# Mutating a minibinder against an SCP2 domain protein

The target was an SCP2 sterol-binding domain-containing protein from an Actinomycetota bacterium.

Target sequence: MPRFLSPQWIEEASAAAATSPELAEASAGVHLVVQQVVTGGPDADVRYVVSFSDGQARLRAGEAADADVTFTTDWESAVAVATGTASAQDAFTSGRLRVRGDVTALLRHARALDGLHAVFAGLRERTTY

Starting binder: MESLAAAFARRFFKGDFRGILLFVRLLLEQAVEGNDEAMEDARAMIRDFWDELSEEQQEELMRVFEPKYEEYLRRQ

Predicted complex (target, then binder):
């Protein structure tokens, strides 16, 4: 089982996102590039990009110069949200999930982000945290 | 008739005032940098939640909003 946020995990998450009919529906008409930054793990910080293009969602490792929105969170909070032991709302209100960029785009496309969260939930049984 | 911004806030924050306040602050920061849609969203959230807030919460929200709105108008 791949480790959370490893290169292999990101590839598997991208395949799961690409084949989720629920996410395809939630992301219809969405054009959004989200930069994710996860800090404080045992290794280097992890950076990955989630791209939505009209019903197609993909993940890749690295950075996007054209990111619309950047989420930055620490490792423990990223694991807690991914495993469902804490909410993204709690991480945001405690300052451990930070948001920068075009926040109004985030409002318009909240359903796509919910759909992505559901894909991550579906990967829990196949993930080493 | 509830705005998109208020509907998002209800679903995401579930009435938690702290989350609503922080999100309004984020919108206002975007607004003063030139994003007029962010100002409209901030104002819509304040309007749509107003009657649900205590007087103390209303005062706290206005202490955040008013200086940012004044700054926004100066940059117009």
């Amino acid at each position: 089982m791949p480790r959370f946020l490893s290169p292999q995990w990101i590839e598997e998450a991208s395949a799961a996102a690409a084949t989720s009919p629920e996410l395809a529906e939630a992301s219809a008409g969405v054009h959004l590039v989200v930069q994710q930054v996860v800090t404080g793990g045992p290794d280097a910080d992890v950076r990955y990009v989630v791209s939505f293009s009209d019903g197609q969602a993909r993940l890749r490792a690295g950075e996007a110069a054209d990111a619309d929105v950047t989420f930055t969170t620490d490792w423990e909070s990223a694991v807690a949200v991914a495993t469902g032991t804490a909410s993204a709302q709690d991480a945001f209100t405690s300052g451990r999930l930070r948001v920068r960029g075009d926040v109004t785009a985030l409002l318009r496309h909240a359903r796509a982000l919910d759909g992505l969260h559901a894909v991550f939930a579906g990967l829990r049984e196949r993930t080493t945290y | 008739m509830e705005s998109l911004a208020a509907a998002f806030a209800r679903r995401f924050f579930k009435g938690d005032f702290r989350g609503i306040l922080l999100f309004v602050r984020l919108l206002l920061e975007q607004a003063v940098e030139g994003n007029d849609e962010a100002m409209e969203d901030a104002r819509a959230m304040i309007r749509d939640f107003w009657d649900e807030l205590s007087e103390e919460q209303q005062e706290e929200l206005m202490r955040v909003f008013e200086p940012k709105y004044e700054e926004y108008l100066r940059r117009q």

All structures and binding effects described here were predicted by computation, not measured.

## Round 1: Arg18His

Arg18, in binder helix 2, grazed target Thr93. The sequence containing Arg18His was predicted to bind about as tightly as the starting design. Histidine packed against Thr93 and hydrogen-bonded to its backbone, to no evident benefit, so the starting design remained the current lead.

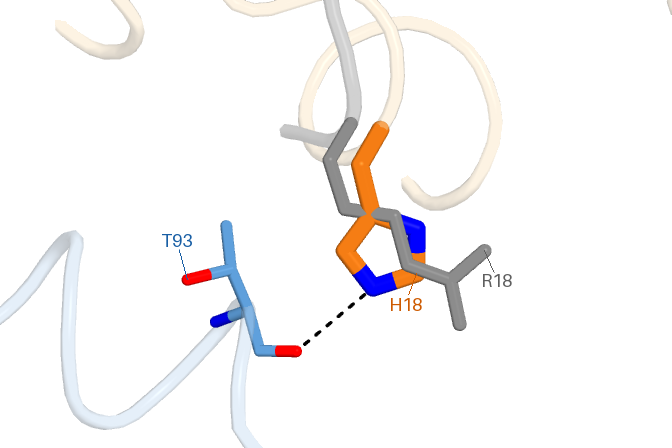
Arg18His beside target Thr93, with the old side chain gray, the new one orange and target residues blue. Dashes in these pictures mark polar contacts in a single prediction; the text counts only contacts that most of the models share.

## Round 2: Arg11Tyr

Arg11, in binder helix 1, formed a salt bridge with target Asp114. Taken on its own, Arg11Tyr appeared to strongly disfavor modelled binding. No reliable complex emerged, probably because neutral tyrosine could not replace the charge pairing. Arginine stayed.

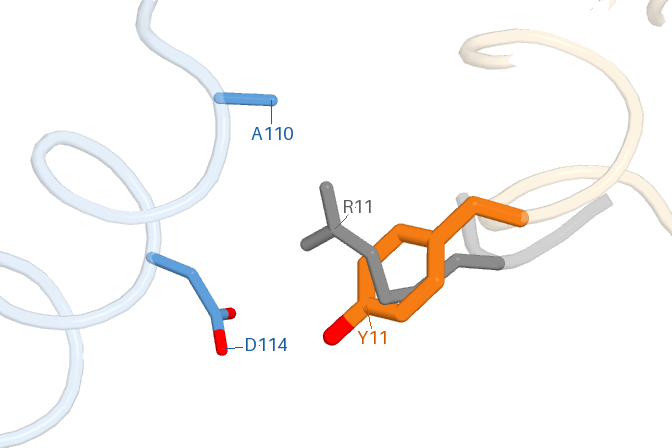
Arg11Tyr with target Ala110 and Asp114.

## Round 3: Gly19Gln

Gly19, in binder helix 2, lightly touched target Phe92 and Thr93. Upon mutation to glutamine, the complex was predicted to form far less readily. The binder had no convincing placement, suggesting too little room for the added side chain. Glycine was retained.

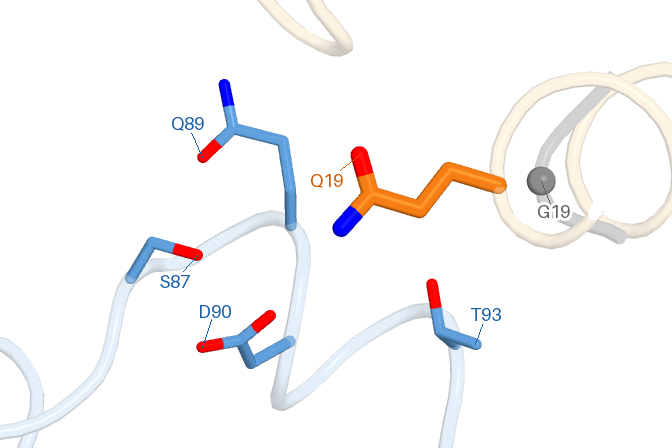
Gly19Gln with target Ser87, Gln89, Asp90 and Thr93.

## Round 4: Glu37Tyr

Glu37, in binder helix 3, lay against target Thr104 and formed a salt bridge with Arg108. The Glu37Tyr variant roughly kept its predicted affinity and was not adopted. Tyrosine preserved the Thr104 contact, while new packing between binder Leu26 and target Val99 may have offset the lost bridge.

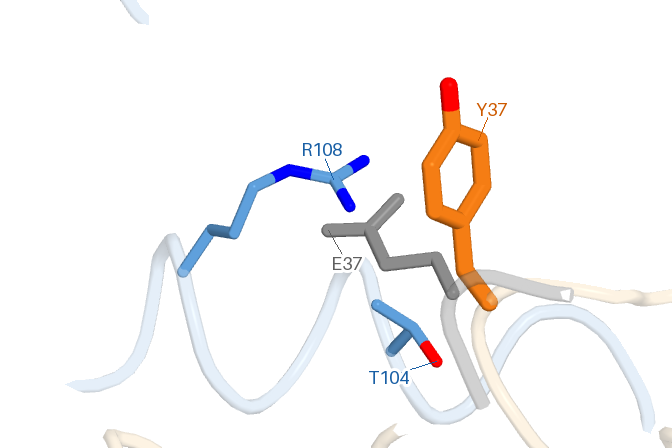
Glu37Tyr with target Thr104 and Arg108.

## Round 5: Leu22Ala

Leu22, in binder helix 2, rested on target Phe92 and Thr93. Against the target, the Leu22Ala variant was predicted to perform better than the current lead, and replaced it. Alanine kept the Phe92 contact, and binder Leu26 reached target Val99. The smaller side chain perhaps let the helix settle against this hydrophobic surface.

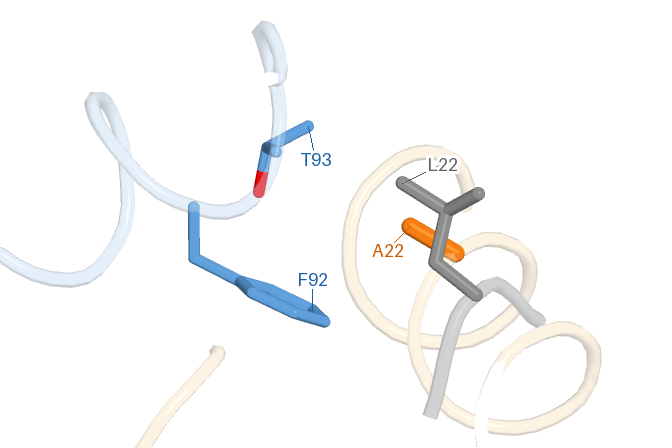
Leu22Ala with target Phe92 and Thr93.

## Round 6: Gly19Asn

Binder Gly19 still skimmed target Phe92 and Thr93. The computed verdict on Gly19Asn was a large loss of binding, and it was discarded. Although shorter than glutamine, asparagine also gave no dependable complex, reinforcing the inference that space here was scarce.

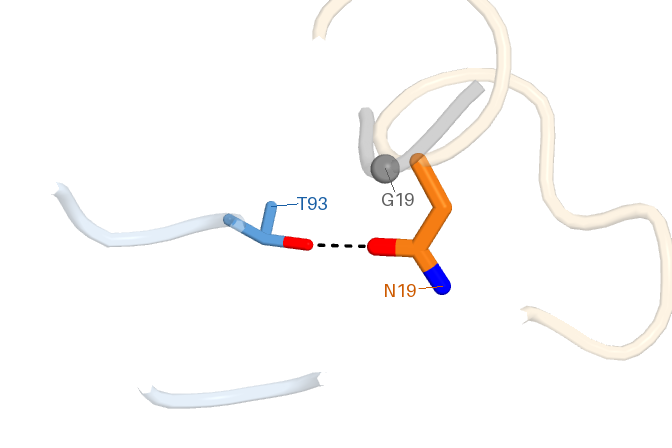
Gly19Asn beside target Thr93.

## Round 7: Gln30Tyr

Gln30, in binder helix 2, hydrogen-bonded to the backbone of target Gly101 and packed against Val103. The sequence containing Gln30Tyr was predicted to bind more loosely and was set aside. Tyrosine kept both interactions and added target Arg100, while binder Phe13 reached target Gln89. These contacts did not explain the loss.

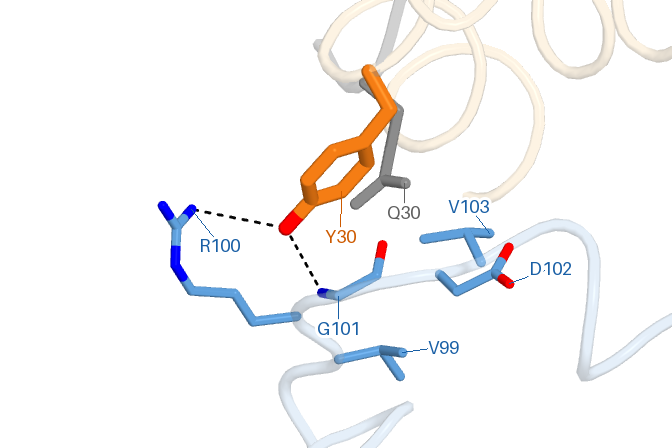
Gln30Tyr with target Val99 through Val103.

## Round 8: Phe8Trp, Phe13Val, Gln30His and Asn35His

In binder helix 1, Phe8 contacted target Leu107 and Ala110, and Phe13 contacted target Phe92. Binder Gln30 engaged target Gly101 and Val103, while Asn35, in a binder loop, brushed target Asp102 and Thr104. Taken together, the mutations appeared to strongly disfavor modelled binding and were dropped. The binder's placement became uncertain, and no single mutation could be blamed.

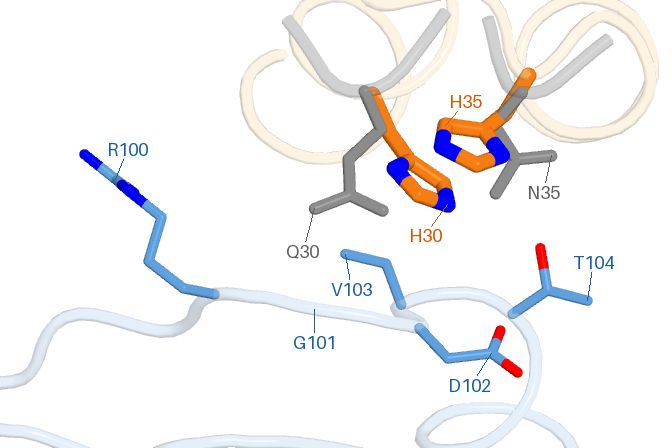
Gln30His and Asn35His with target Arg100 through Thr104.

## Round 9: Leu4Met

Leu4, in binder helix 1, had no persistent target contact. Upon mutation to methionine, the complex was predicted to form about as readily. Binder Gln30 gained packing against target Gly101, but methionine itself made no lasting contact, which probably explained the indifference. Leucine stayed.

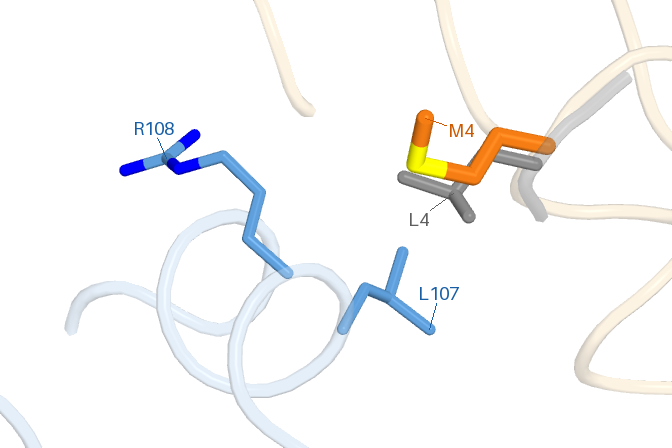
Leu4Met with target Leu107 and Arg108.

## Round 10: Phe8Ile, Arg11Thr, Phe23Gln and Gln30Met

Phe23, in binder helix 2, nestled against target Phe92, Val103 and Leu107. Binder Phe8 met target Leu107 and Ala110, Arg11 paired with target Asp114, and Gln30 engaged target Gly101 and Val103. The combined variant lost much predicted affinity and was rejected. No credible complex remained, plausibly because hydrophobic packing and polar bonds were disturbed together.

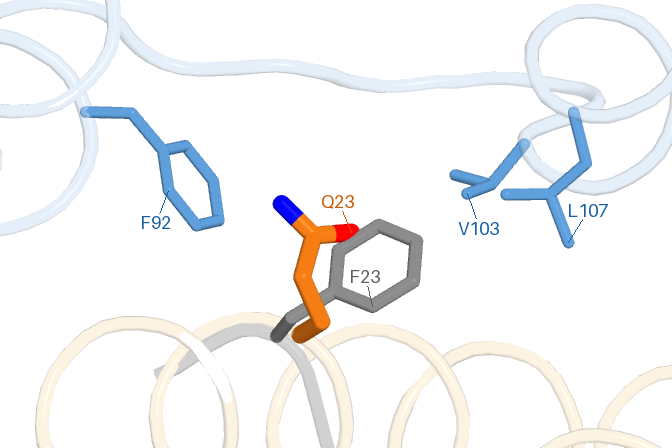
Phe23Gln overlaid on the earlier design's pose, with target Phe92, Val103 and Leu107.

## Round 11: Ala5Ser

Ala5, in binder helix 1, made marginal contact with target Leu107. Against the target, Ala5Ser was predicted to perform worse than the current lead, which stood. The contact was unchanged, leaving the cause unclear, although serine's polarity or weaker helix preference may have mattered.

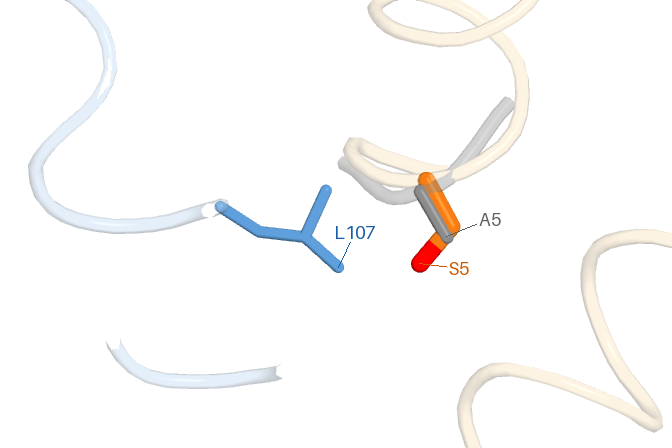
Ala5Ser beside target Leu107.

## Round 12: Gln30Asn

Binder Gln30 still bonded to the backbone of target Gly101 and leaned on Val103. The computed verdict on Gln30Asn was a large gain in binding, making this variant the current lead. Asparagine kept both interactions and added a hydrogen bond to the Val103 backbone. Being one methylene shorter, it probably positioned its amide better where the target loop entered a helix.

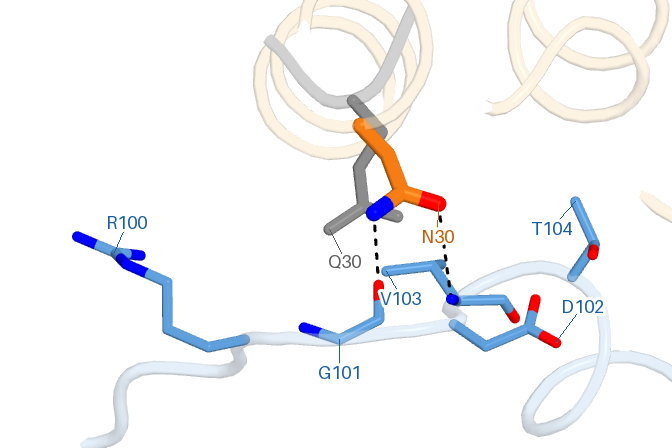
Gln30Asn with target Arg100 through Thr104.

## Round 13: Asp41Glu, Phe49Leu, Leu53Gln and Arg75Lys

Asp41, in binder helix 3, grazed target Thr104 and Leu107. Binder Phe49 (helix 3), Leu53 (a loop) and Arg75 (helix 4) lacked consistent target contacts. The sequence containing all four mutations was predicted to bind more tightly and became the current lead. The longer Glu41 packed against Leu107, which may have helped, but its contribution was not isolated.

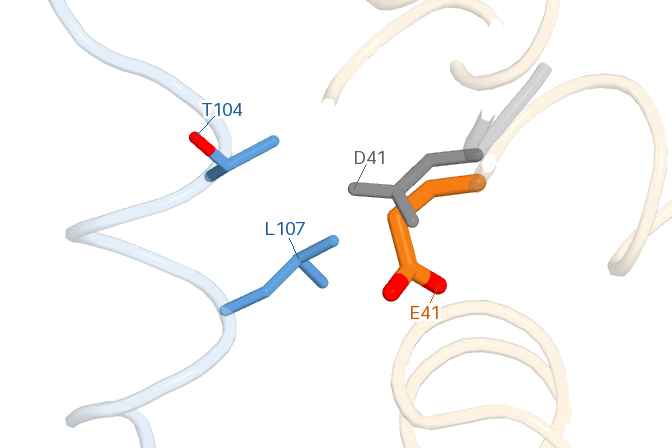
Asp41Glu with target Thr104 and Leu107.

## Round 14: Ala38Ile

Ala38, in binder helix 3, just reached target Thr104. Taken on its own, Ala38Ile appeared to strongly disfavor modelled binding and was dropped. Isoleucine packed against target Val103 and Thr104, but hydrogen bonds vanished from binder Asn30 to Val103, and from binder Asn35 to target Asp102 and Thr104. Its branched bulk likely displaced these polar partners.

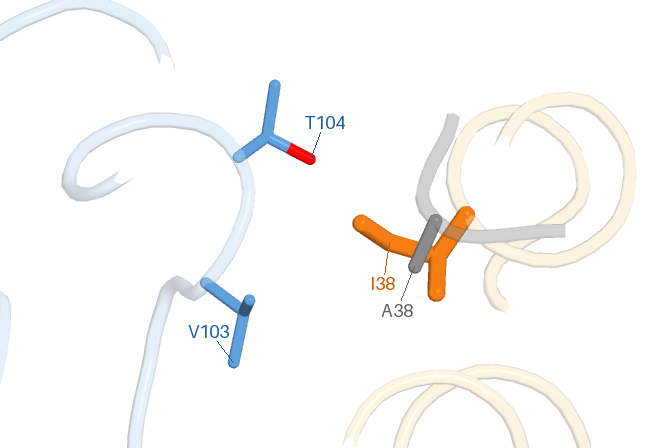
Ala38Ile with target Val103 and Thr104.

## Round 15: Phe12Lys, Leu27Val, Asn35Gln and Glu37Thr

Binder Phe12 (helix 1) rested on target Ala88 and Gln89, and Leu27 (helix 2) brushed target Val103 and Leu107. Binder Asn35 hydrogen-bonded to target Asp102 and Thr104, while Glu37 engaged target Thr104 and Arg108. Upon mutation of all four, the complex was predicted to form far less readily, and none was kept. Its geometry became uncertain, perhaps through combined loss of aromatic packing and polar bonds.

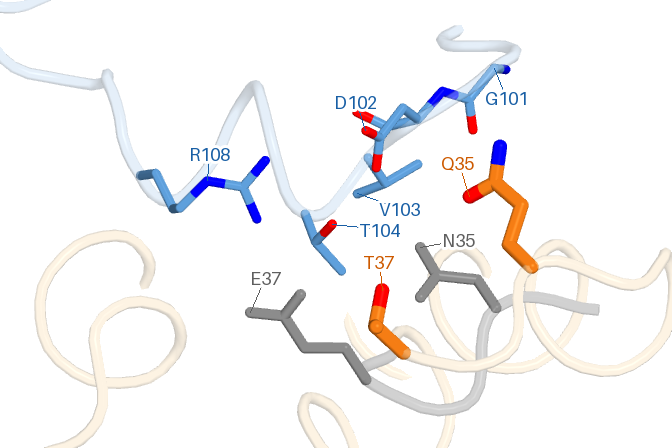
Asn35Gln and Glu37Thr with target Gly101 through Thr104 and Arg108.

## Round 16: Ala38Gly

Binder Ala38 still sat at the edge of target Thr104. The Ala38Gly variant lost predicted affinity, so alanine stayed. The faint contact persisted, but flexible glycine may have destabilized the helix. Alanine seemed to offer helical support without isoleucine's bulk.

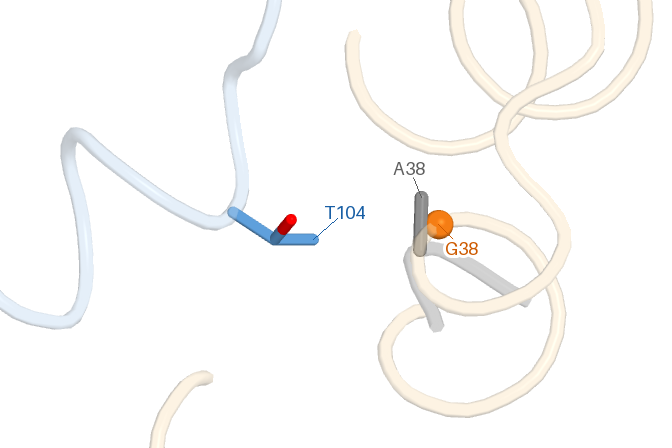
Ala38Gly beside target Thr104.

## Round 17: Phe13Leu, Phe23His, Asn30Asp and Glu33Leu

Binder Phe13 contacted target Gln89 and Phe92, Phe23 covered target Phe92, Val103 and Leu107, and Asn30 bonded to target Gly101 and Val103. Glu33, in binder helix 2, made no regular contact. Against the target, the variant was predicted to perform far worse than the current lead and was rejected. No reliable arrangement emerged, possibly reflecting weaker hydrophobic packing and a new charge beside the target backbone.

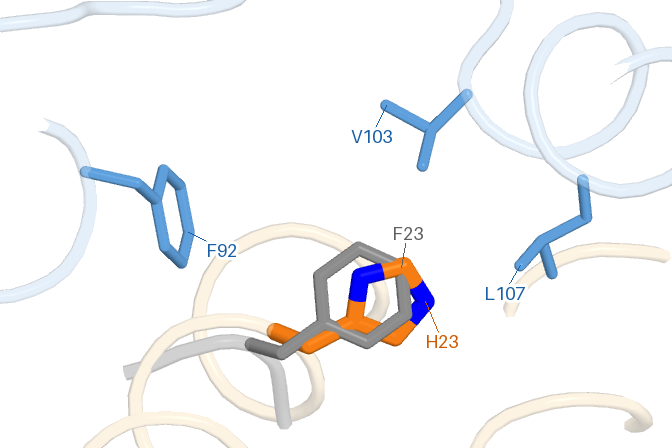
Phe23His overlaid on the earlier design's pose, with target Phe92, Val103 and Leu107.

## Round 18: Phe13Leu

Binder Phe13, lying against target Gln89 and Phe92, was now mutated alone. The computed verdict on Phe13Leu was a large loss of binding, and phenylalanine stayed. Leucine only skimmed both partners. Binder Phe12 exchanged target Ala88 for Asp114, and binder Leu27 gained packing against target Val103, suggesting that the interface shifted without the ring.

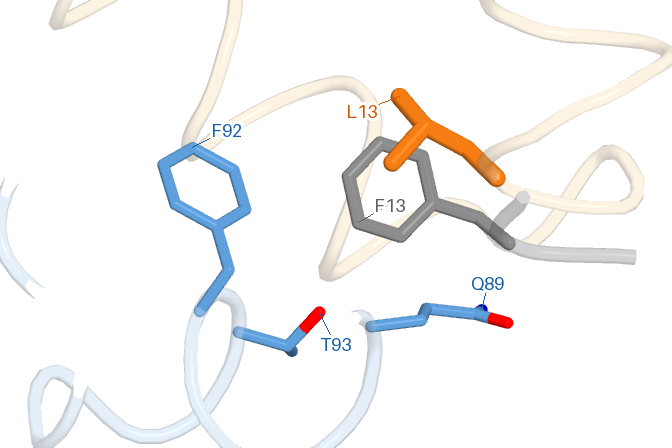
Phe13Leu with target Gln89, Phe92 and Thr93.

## The resulting design

The best design carried Leu22Ala, Gln30Asn, Asp41Glu, Phe49Leu, Leu53Gln and Arg75Lys. It had a confidently modelled interface and was predicted to bind far better than the starting binder.

Final sequence: MESLAAAFARRFFKGDFRGILAFVRLLLENAVEGNDEAMEEARAMIRDLWDEQSEEQQEELMRVFEPKYEEYLRKQ

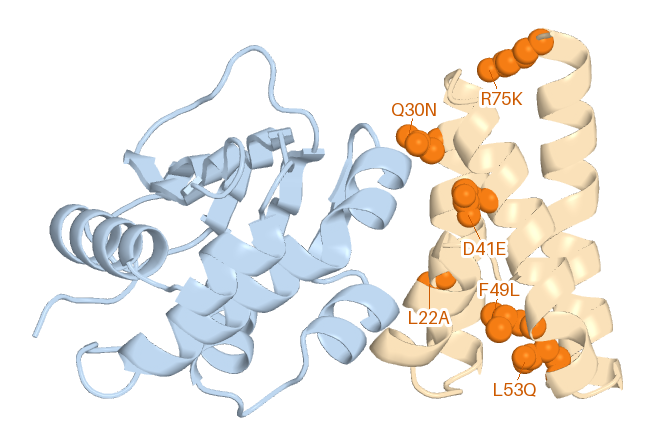
The final complex, with the target pale blue, the binder pale orange and mutated side chains as orange spheres.

The predictions favored a binder that laid phenylalanines across the target's helices. The clearest evidence was for Phe13, against target Gln89 and Phe92; binder Phe8, Phe12 and Phe23 extended this surface but were mutated only in groups. The favored polar anchors were Arg11, paired with target Asp114, and the short, neutral Asn30, bonded to the target backbone at Gly101 and Val103. Binder Asn35 and Glu37 added hydrogen bonds around target Thr104, although position 37 had tolerated tyrosine in the starting design.

Between these anchors, the predictions favored small binder residues: glycine at 19 and alanine at 5, 22 and 38. They argued against crowding positions 19 and 38, placing tyrosine at 11 or 30, removing the ring at 13, or replacing the alanines at 5 and 38 with poorer helix formers.